# Mutating a minibinder against the Brassicaceae protein BnaC08g15810D

Target sequence (possibly one domain of the protein): MITEREYVSAMRALHELKSQKHLAEVLESEERVGEAVGVLRRASAAARRSMPSKEDKWITIFKNEREEVSKKMAKYEKLNDFLLERIPVETELPFPKGETIVKLIPYIPTRWEQELRFK

Starting binder: SSDELTVELDADALRLVISDGDEVLELSPDDPSFLDKSPKIKAKYEANLREMLADPVAFAKKVVAARRERAAQ

A model of the two together, with the target as the first chain:
């Protein structure tokens, strides 16, 4: 039971980070680069505060996700340094649509799923 | 003025270097990451590039002001 709650909490936190990263990619593709930067700043802050599990496998998974968010943020910040689009304040930023964890998890690597079953 | 900016433009390399004594910002708008963007982003990039080449000091002040506004958020 405690392991199941920790697993669900970790998956929910990972889903939130991936959803915000994806939203930023959509915003950039819609020529809304300033909003994309703002969303990535929000995701980066959440990723740095995120500590849903102390297990090594989850620590590695979240470290990798934080690095991906940081890399995307640096890319979009660099683009915006020249484009000069306004970055909306946090209260004006869009949010990802709600999706079930199940719909986002089916593309998670089989090795990650196999590692989770040995908890 | 009280805004002590050093602005260096290399028009051949399309590189603008801006310093306020504490920070140094280097802009390289010919970065390949701009090549696969939408037509609207490319149009904005081209407009900003023309502005930069026409008056690099004014453009640098605009960049610094935008960065300071973003940092305050």
């Amino acid at each position: 039971m405690i392991t199941e709650r920790e697993y669900v909490s970790a998956m929910r936190a990972l889903h939130e980070l991936k959803s915000q990263k994806h939203l930023a990619e959509v915003l950039e593709s819609e020529e809304r680069v300033g909003e994309a930067v703002g969303v990535l700043r929000r995701a980066s802050a959440a990723a740095r505060r995120s500590m849903p599990s102390k297990e090594d496998k989850w620590i590695t998974i979240f470290k990798n996700e934080r690095e991906e968010v940081s890399k995307k943020m640096a890319k979009y910040e660099k683009l915006n340094d020249f484009l000069l689009e306004r970055i909306p304040v946090e209260t004006e930023l869009p949010f990802p649509k709600g999706e079930t964890i199940v719909k986002l998890i089916p593309y998670i690597p089989t090795r990650w799923e196999q590692e989770l079953r040995f908890k | 003025s009280s805004d002590e900016l050093t602005v260096e433009l290399d028009a051949d390399a399309l590189r603008l270097v801006i310093s306020d004594g504490d920070e140094v910002l280097e802009l390289s708008p010919d970065d390949p990451s701009f090549l696969d963007k939408s037509p609207k982003i490319k149009a904005k990039y081209e407009a900003n590039l023309r502005e930069m080449l026409a008056d690099p000091v004014a453009f640098a002040k605009k960049v610094v002001a935008a960065r300071r506004e973003r940092a305050a958020q």

All structures and outcomes here are computed rather than measured, and real binding may differ.

## Trial 1: Leu49Tyr/Glu69Asp

Predicted binding strength for the Leu49Tyr/Glu69Asp variant is lower than for the reference, meaning the best design so far, initially the starting binder. In the binder, Leu49 of helix 1 rests against target Phe82, while Glu69 of helix 2 makes no lasting contact. The variant cannot be placed reliably on the target. Tyrosine may crowd Phe82, but this trial does not separate the mutations.

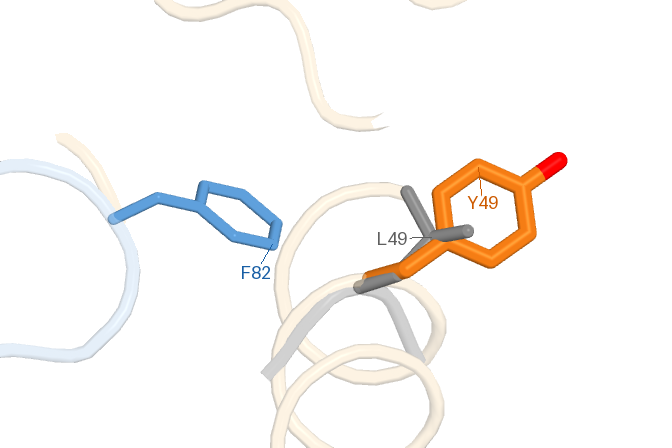
Leu49Tyr beside target Phe82, with the old side chain gray, the new one orange and the target blue. Only one of the repeated predictions is pictured each time, with dashes for its possible hydrogen bonds; some don't hold up in repeat predictions, and the text doesn't count them.

## Trial 2: Phe59Tyr

Against the target, the Phe59Tyr variant is predicted to perform worse than the reference. Binder Phe59, in helix 2, touches target Phe82 and Leu84. With tyrosine, no convincing binding mode emerges, perhaps because the added hydroxyl lacks a partner among these nonpolar side chains.

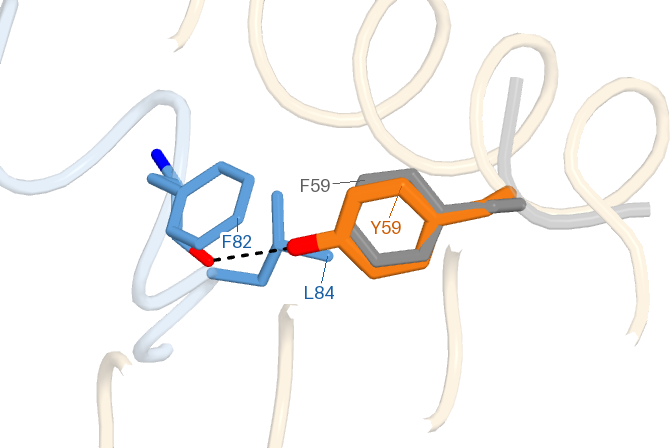
Phe59Tyr with target Phe82 and Leu84.

## Trial 3: Asn48Asp

The Asn48Asp variant is expected to bind less tightly than the reference. Binder Asn48, in helix 1, lies against target Phe82 and hydrogen-bonds to the backbone of Phe82 and Leu83. The variant's placement is uncertain. Unlike asparagine, charged aspartate cannot donate hydrogen bonds to backbone carbonyls, which may explain the loss.

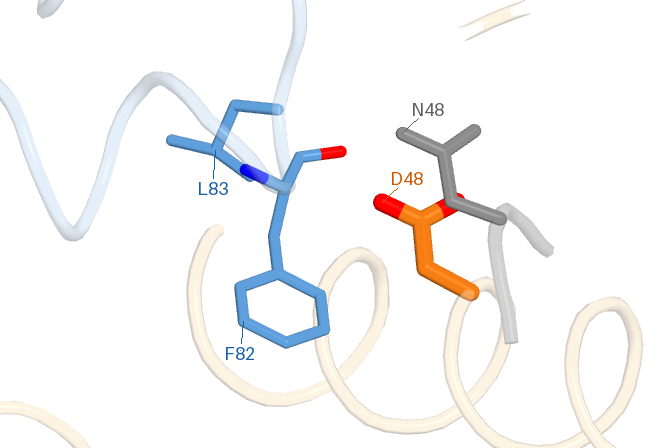
Asn48Asp with target Phe82 and Leu83.

## Trial 4: Leu27Gly

The binder bearing Leu27Gly is predicted to stick to the target less well than the reference. Leu27, in the binder's third strand, leans on target Asp81. The variant has no well-defined pose. Glycine removes the contacting side chain and might also loosen the strand.

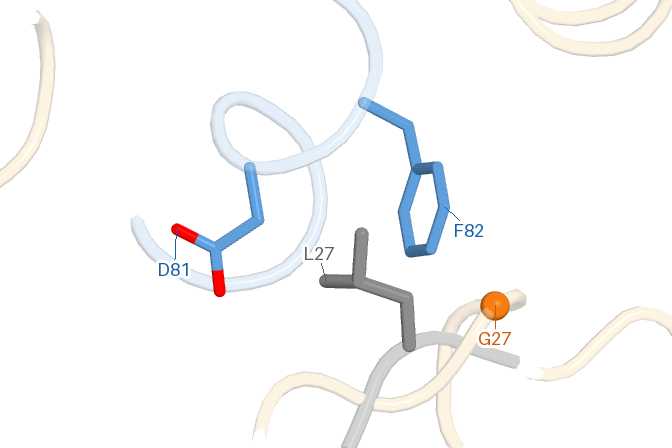
Leu27Gly with target Asp81 and Phe82.

## Trial 5: Pro29Tyr/Gln73Arg

With Pro29Tyr/Gln73Arg, the complex is predicted to form less readily than with the reference. Both binder positions lie in loops: Pro29 touches target Phe82, and the terminal Gln73 hydrogen-bonds to the backbone of target Ile87. The modelled complex is too uncertain to show which mutation does the harm.

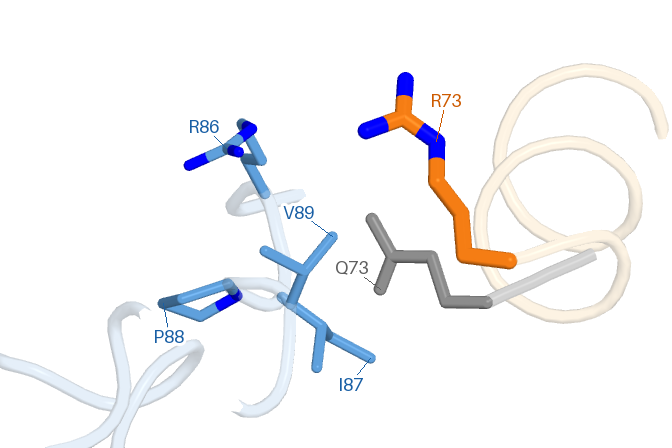
Gln73Arg with target Arg86, Ile87, Pro88 and Val89.

## Trial 6: Leu27Phe/Phe34Thr

Computed binding strength for the Leu27Phe/Phe34Thr variant seems about level with the reference. Binder Leu27 originally meets target Asp81, and the binder's loop residue Phe34 meets target Leu79 and Phe82. The variant lacks a dependable pose, so contacts cannot explain the tie. Neither mutation is kept.

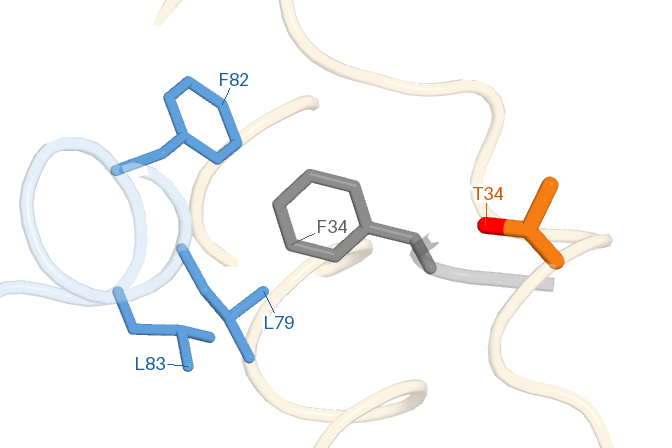
Phe34Thr with target Leu79, Phe82 and Leu83.

## Trial 7: Pro29Phe

The Pro29Phe variant is predicted to perform roughly on par with the reference. Phenylalanine touches target Phe82, as proline does. Binder Leu27 switches from target Asp81 to Phe82, while binder Asn48 loses its packing against Phe82 and its hydrogen bond to the target's Leu83 backbone. These changes may cancel, and the reference stays.

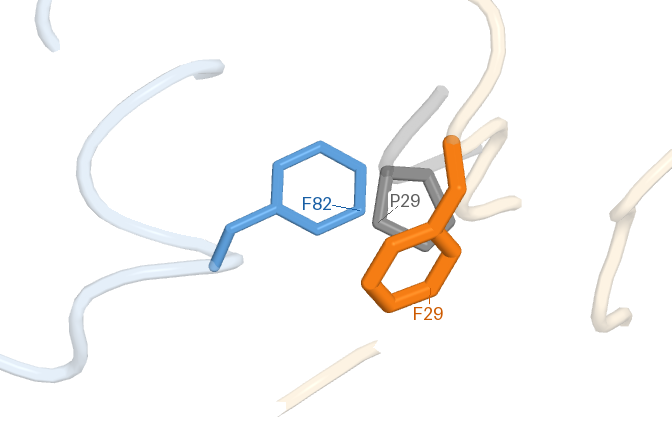
Pro29Phe with target Phe82.

## Trial 8: Leu49Tyr

The Leu49Tyr variant is expected to bind less tightly than the reference. Where binder Leu49 sits against target Phe82, tyrosine leaves the complex poorly defined. This mutation is therefore unfavorable even without Glu69Asp, plausibly because it is too bulky or polar for the site.

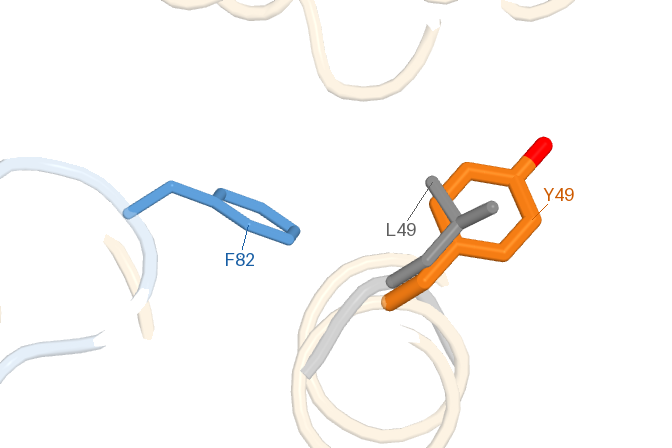
Leu49Tyr with target Phe82.

## Trial 9: Lys40Asn/Arg70Gln

The binder bearing Lys40Asn/Arg70Gln is predicted to stick to the target far better than the reference. In binder helix 1, Lys40 merely rests against target Glu31, whereas Asn40 also hydrogen-bonds to it. In helix 2, Arg70 forms a salt bridge with target Asp81 and a backbone hydrogen bond to target Arg41, but sits near that arginine's like charge. Gln70 gives these up, stays against target Ile87 and adds a hydrogen bond to its backbone.

Elsewhere, the salt bridge to target Lys78 passes from binder Asp31 to Asp30, and binder Leu35 and Tyr45 reach target Leu79. Binder Phe34 leaves target Phe82, and binder Lys37 loses its salt bridge with target Glu28. New hydrogen bonds and reduced repulsion may both help, though neither mutation can be credited alone. This variant becomes the reference.

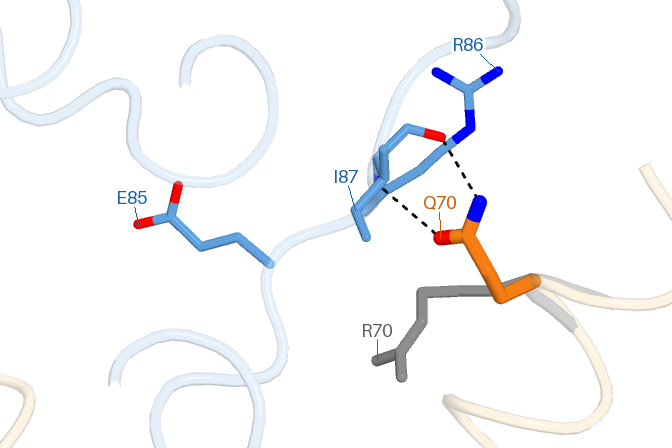
Arg70Gln with target Glu85, Arg86 and Ile87, the old binder superposed on the new pose.

## Trial 10: Asn48Glu

With Asn48Glu, the complex is predicted to form far less readily than with the reference. Binder Asn48 touches target Phe82 and hydrogen-bonds to its backbone, while the glutamate variant finds no reliable fit. Both acidic replacements fare poorly, suggesting a need for a neutral hydrogen-bond donor.

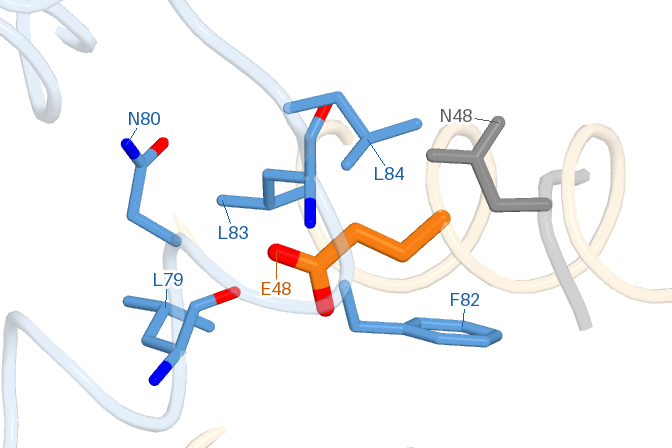
Asn48Glu superposed on the earlier design's pose, with target Leu79, Asn80, Phe82, Leu83 and Leu84.

## Trial 11: Phe34Asp/Met52Gly

Predicted binding strength for the Phe34Asp/Met52Gly variant is far lower than for the reference. Binder Phe34 covers target Leu79, and Met52, in binder helix 1, contacts target Phe82. No trustworthy pose remains. Lost hydrophobic surface, a charge beside Leu79 and a helix weakened by glycine could each contribute.

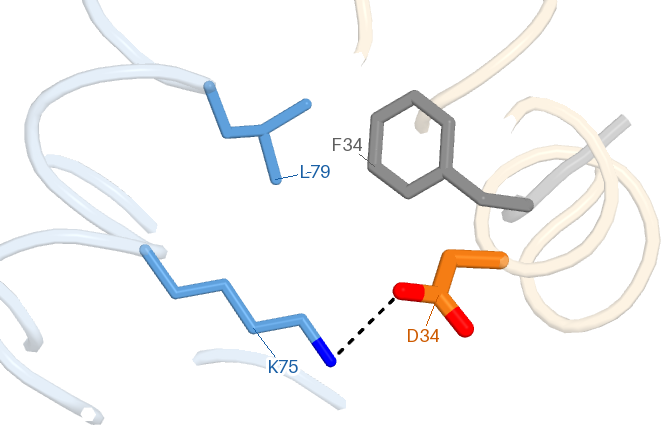
Phe34Asp with target Lys75 and Leu79.

## Trial 12: Phe34Leu/Ala66Pro

Against the target, the Phe34Leu/Ala66Pro variant is predicted to perform worse than the reference. Binder Phe34 contacts target Leu79 and binder Ala66 grazes target Leu84, but neither replacement holds a contact. Despite gains elsewhere, binder Gln70 lets go of target Ile87, and binder Gln73 loses its hydrogen bond to target Arg86. Proline may distort the end of helix 2, although the smaller Leu34 could also matter.

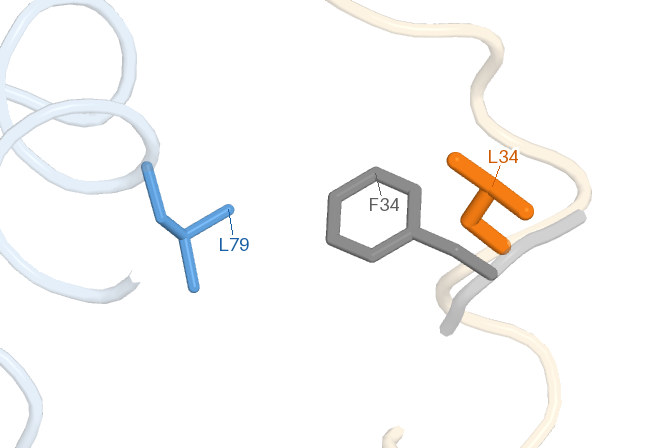
Phe34Leu with target Leu79.

## Trial 13: Tyr45Arg/Arg67Glu

The Tyr45Arg/Arg67Glu variant is expected to bind less tightly than the reference. Tyr45, in binder helix 1, spans target Leu79, Phe82 and Leu83, whereas arginine reaches only Phe82. In helix 2, Glu67 loses the salt bridge that Arg67 makes with target Asp81. Several binder loop contacts also revert to their starting pattern. Either thinner hydrophobic cover or the charge reversal could be responsible.

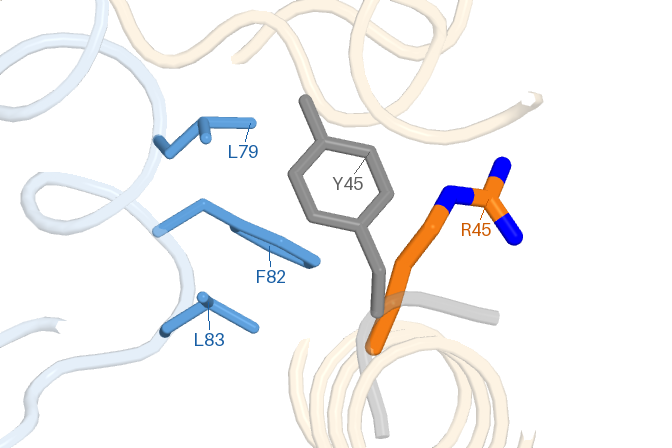
Tyr45Arg with target Leu79, Phe82 and Leu83.

## Trial 14: Gln73Asp

The binder bearing Gln73Asp is predicted to hold the target less well than the reference. Binder Gln73 hydrogen-bonds to target Arg86 and the Ile87 backbone, and touches target Val89. Aspartate keeps the Val89 contact and forms a salt bridge with Arg86, but loses the backbone bond. A charge pair at the chain's end apparently does not compensate.

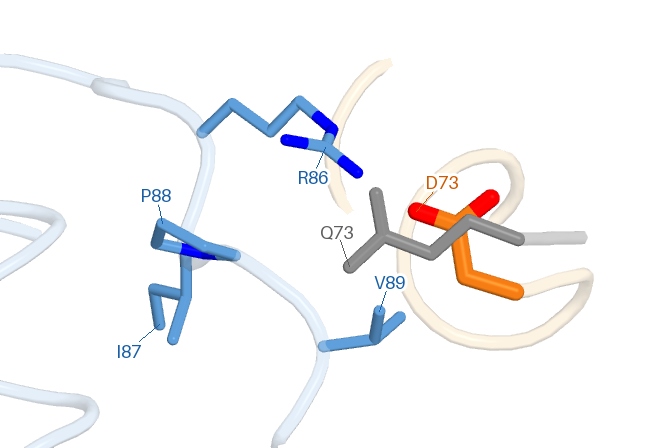
Gln73Asp with target Arg86, Ile87, Pro88 and Val89.

## Trial 15: Leu35Ile/Asn40Lys

With Leu35Ile/Asn40Lys, the complex is predicted to form far less readily than with the reference. In the binder loop, Ile35 loses leucine's contact with target Leu79, and restoring Lys40 removes asparagine's hydrogen bond to target Glu31. Binder Ser38 picks up Glu31, but binder Tyr45 leaves target Leu79 and Leu83, and binder Asp30 parts from target Lys78. This fits a useful role for Asn40, though isoleucine's different branching could equally disturb the loop.

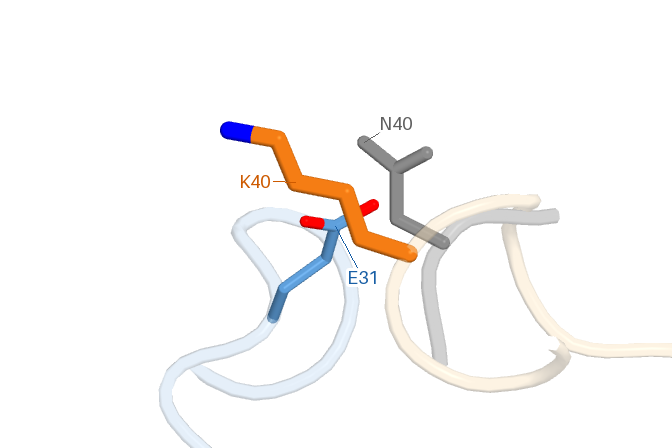
Asn40Lys with target Glu31.

## Trial 16: Ser28Ile/Gln70Tyr

Computed binding strength for the Ser28Ile/Gln70Tyr variant is lower than for the reference. The binder's loop residue Ser28 only brushes target Lys78, and isoleucine makes no stable contact. Binder Tyr70 lies against target Arg86 and Ile87, hydrogen-bonding to the target backbone at Glu85 instead of Ile87. Binder Gln73 loses its bond to Arg86. The ring may fit this target loop less well, but its effect is not isolated.

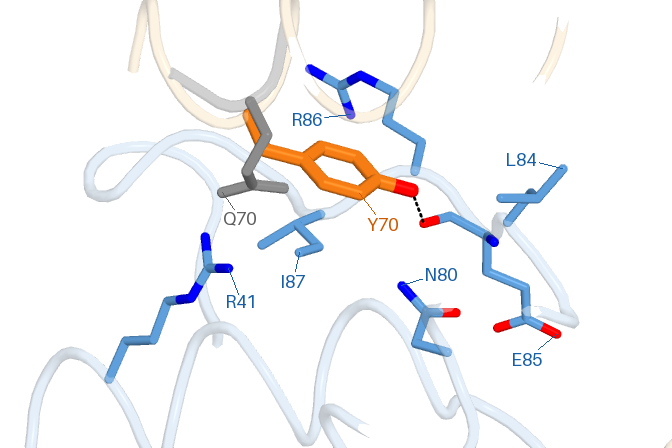
Gln70Tyr with target residues including Glu85, Arg86 and Ile87, the old binder superposed on the new pose.

## Trial 17: Ser38Arg

Against the target, the Ser38Arg variant is predicted to perform far better than the reference. Ser38, in the binder loop before helix 1, hydrogen-bonds to target Glu28. Arginine forms a salt bridge with Glu28, hydrogen-bonds to its backbone and lies along target Ser29 and Glu31. The backbone of binder Ile41 also gains a hydrogen bond to Glu31. A long, positive side chain appears to suit this acidic patch, and the mutation is kept.

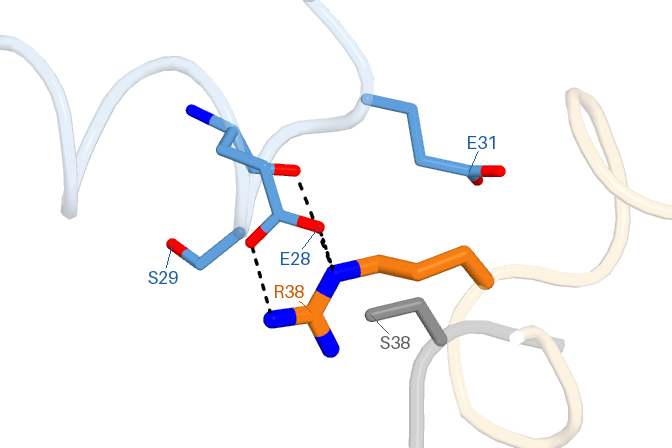
Ser38Arg with target Glu28, Ser29 and Glu31.

## What the target wants from a binder

The best design carries Ser38Arg/Lys40Asn/Arg70Gln and is predicted to bind far better than the starting binder, with a confidently modelled interface.

Final binder: SSDELTVELDADALRLVISDGDEVLELSPDDPSFLDKRPNIKAKYEANLREMLADPVAFAKKVVAARREQAAQ

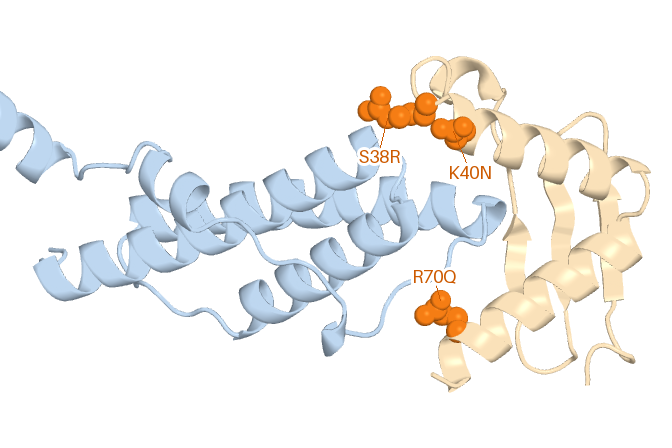
The whole final complex, with the target pale blue, the binder pale orange and the side chains changed by Ser38Arg/Lys40Asn/Arg70Gln as orange spheres.

The predictions favor hydrophobic cover over target Leu79, Phe82, Leu83 and Leu84. Binder Pro29, Leu49, Met52 and Phe59 surround Phe82, binder Phe34 and Leu35 cover Leu79, and binder Tyr45 spans both sites and Leu83. Binder Val63 meets Leu84.

Around this core, they favor arginine at binder position 38, facing target Glu28, the only gain traced to a single mutation. Neutral amides appear to suit binder positions 48, 70 and 73, which bond to the target backbone, and position 40, which bonds to target Glu31. The evidence for 40 and 70 comes only from paired mutations. The best design also keeps salt bridges from binder Asp30 to target Lys78 and from binder Arg67 to target Asp81.

In the binder, the predictions disfavor acidic residues at 48, aspartate at 73, tyrosine at 49 or 59, and glycine at 27. Less directly, the paired trials argue against charges on the hydrophobic patch and against glycine or proline within the interface helices.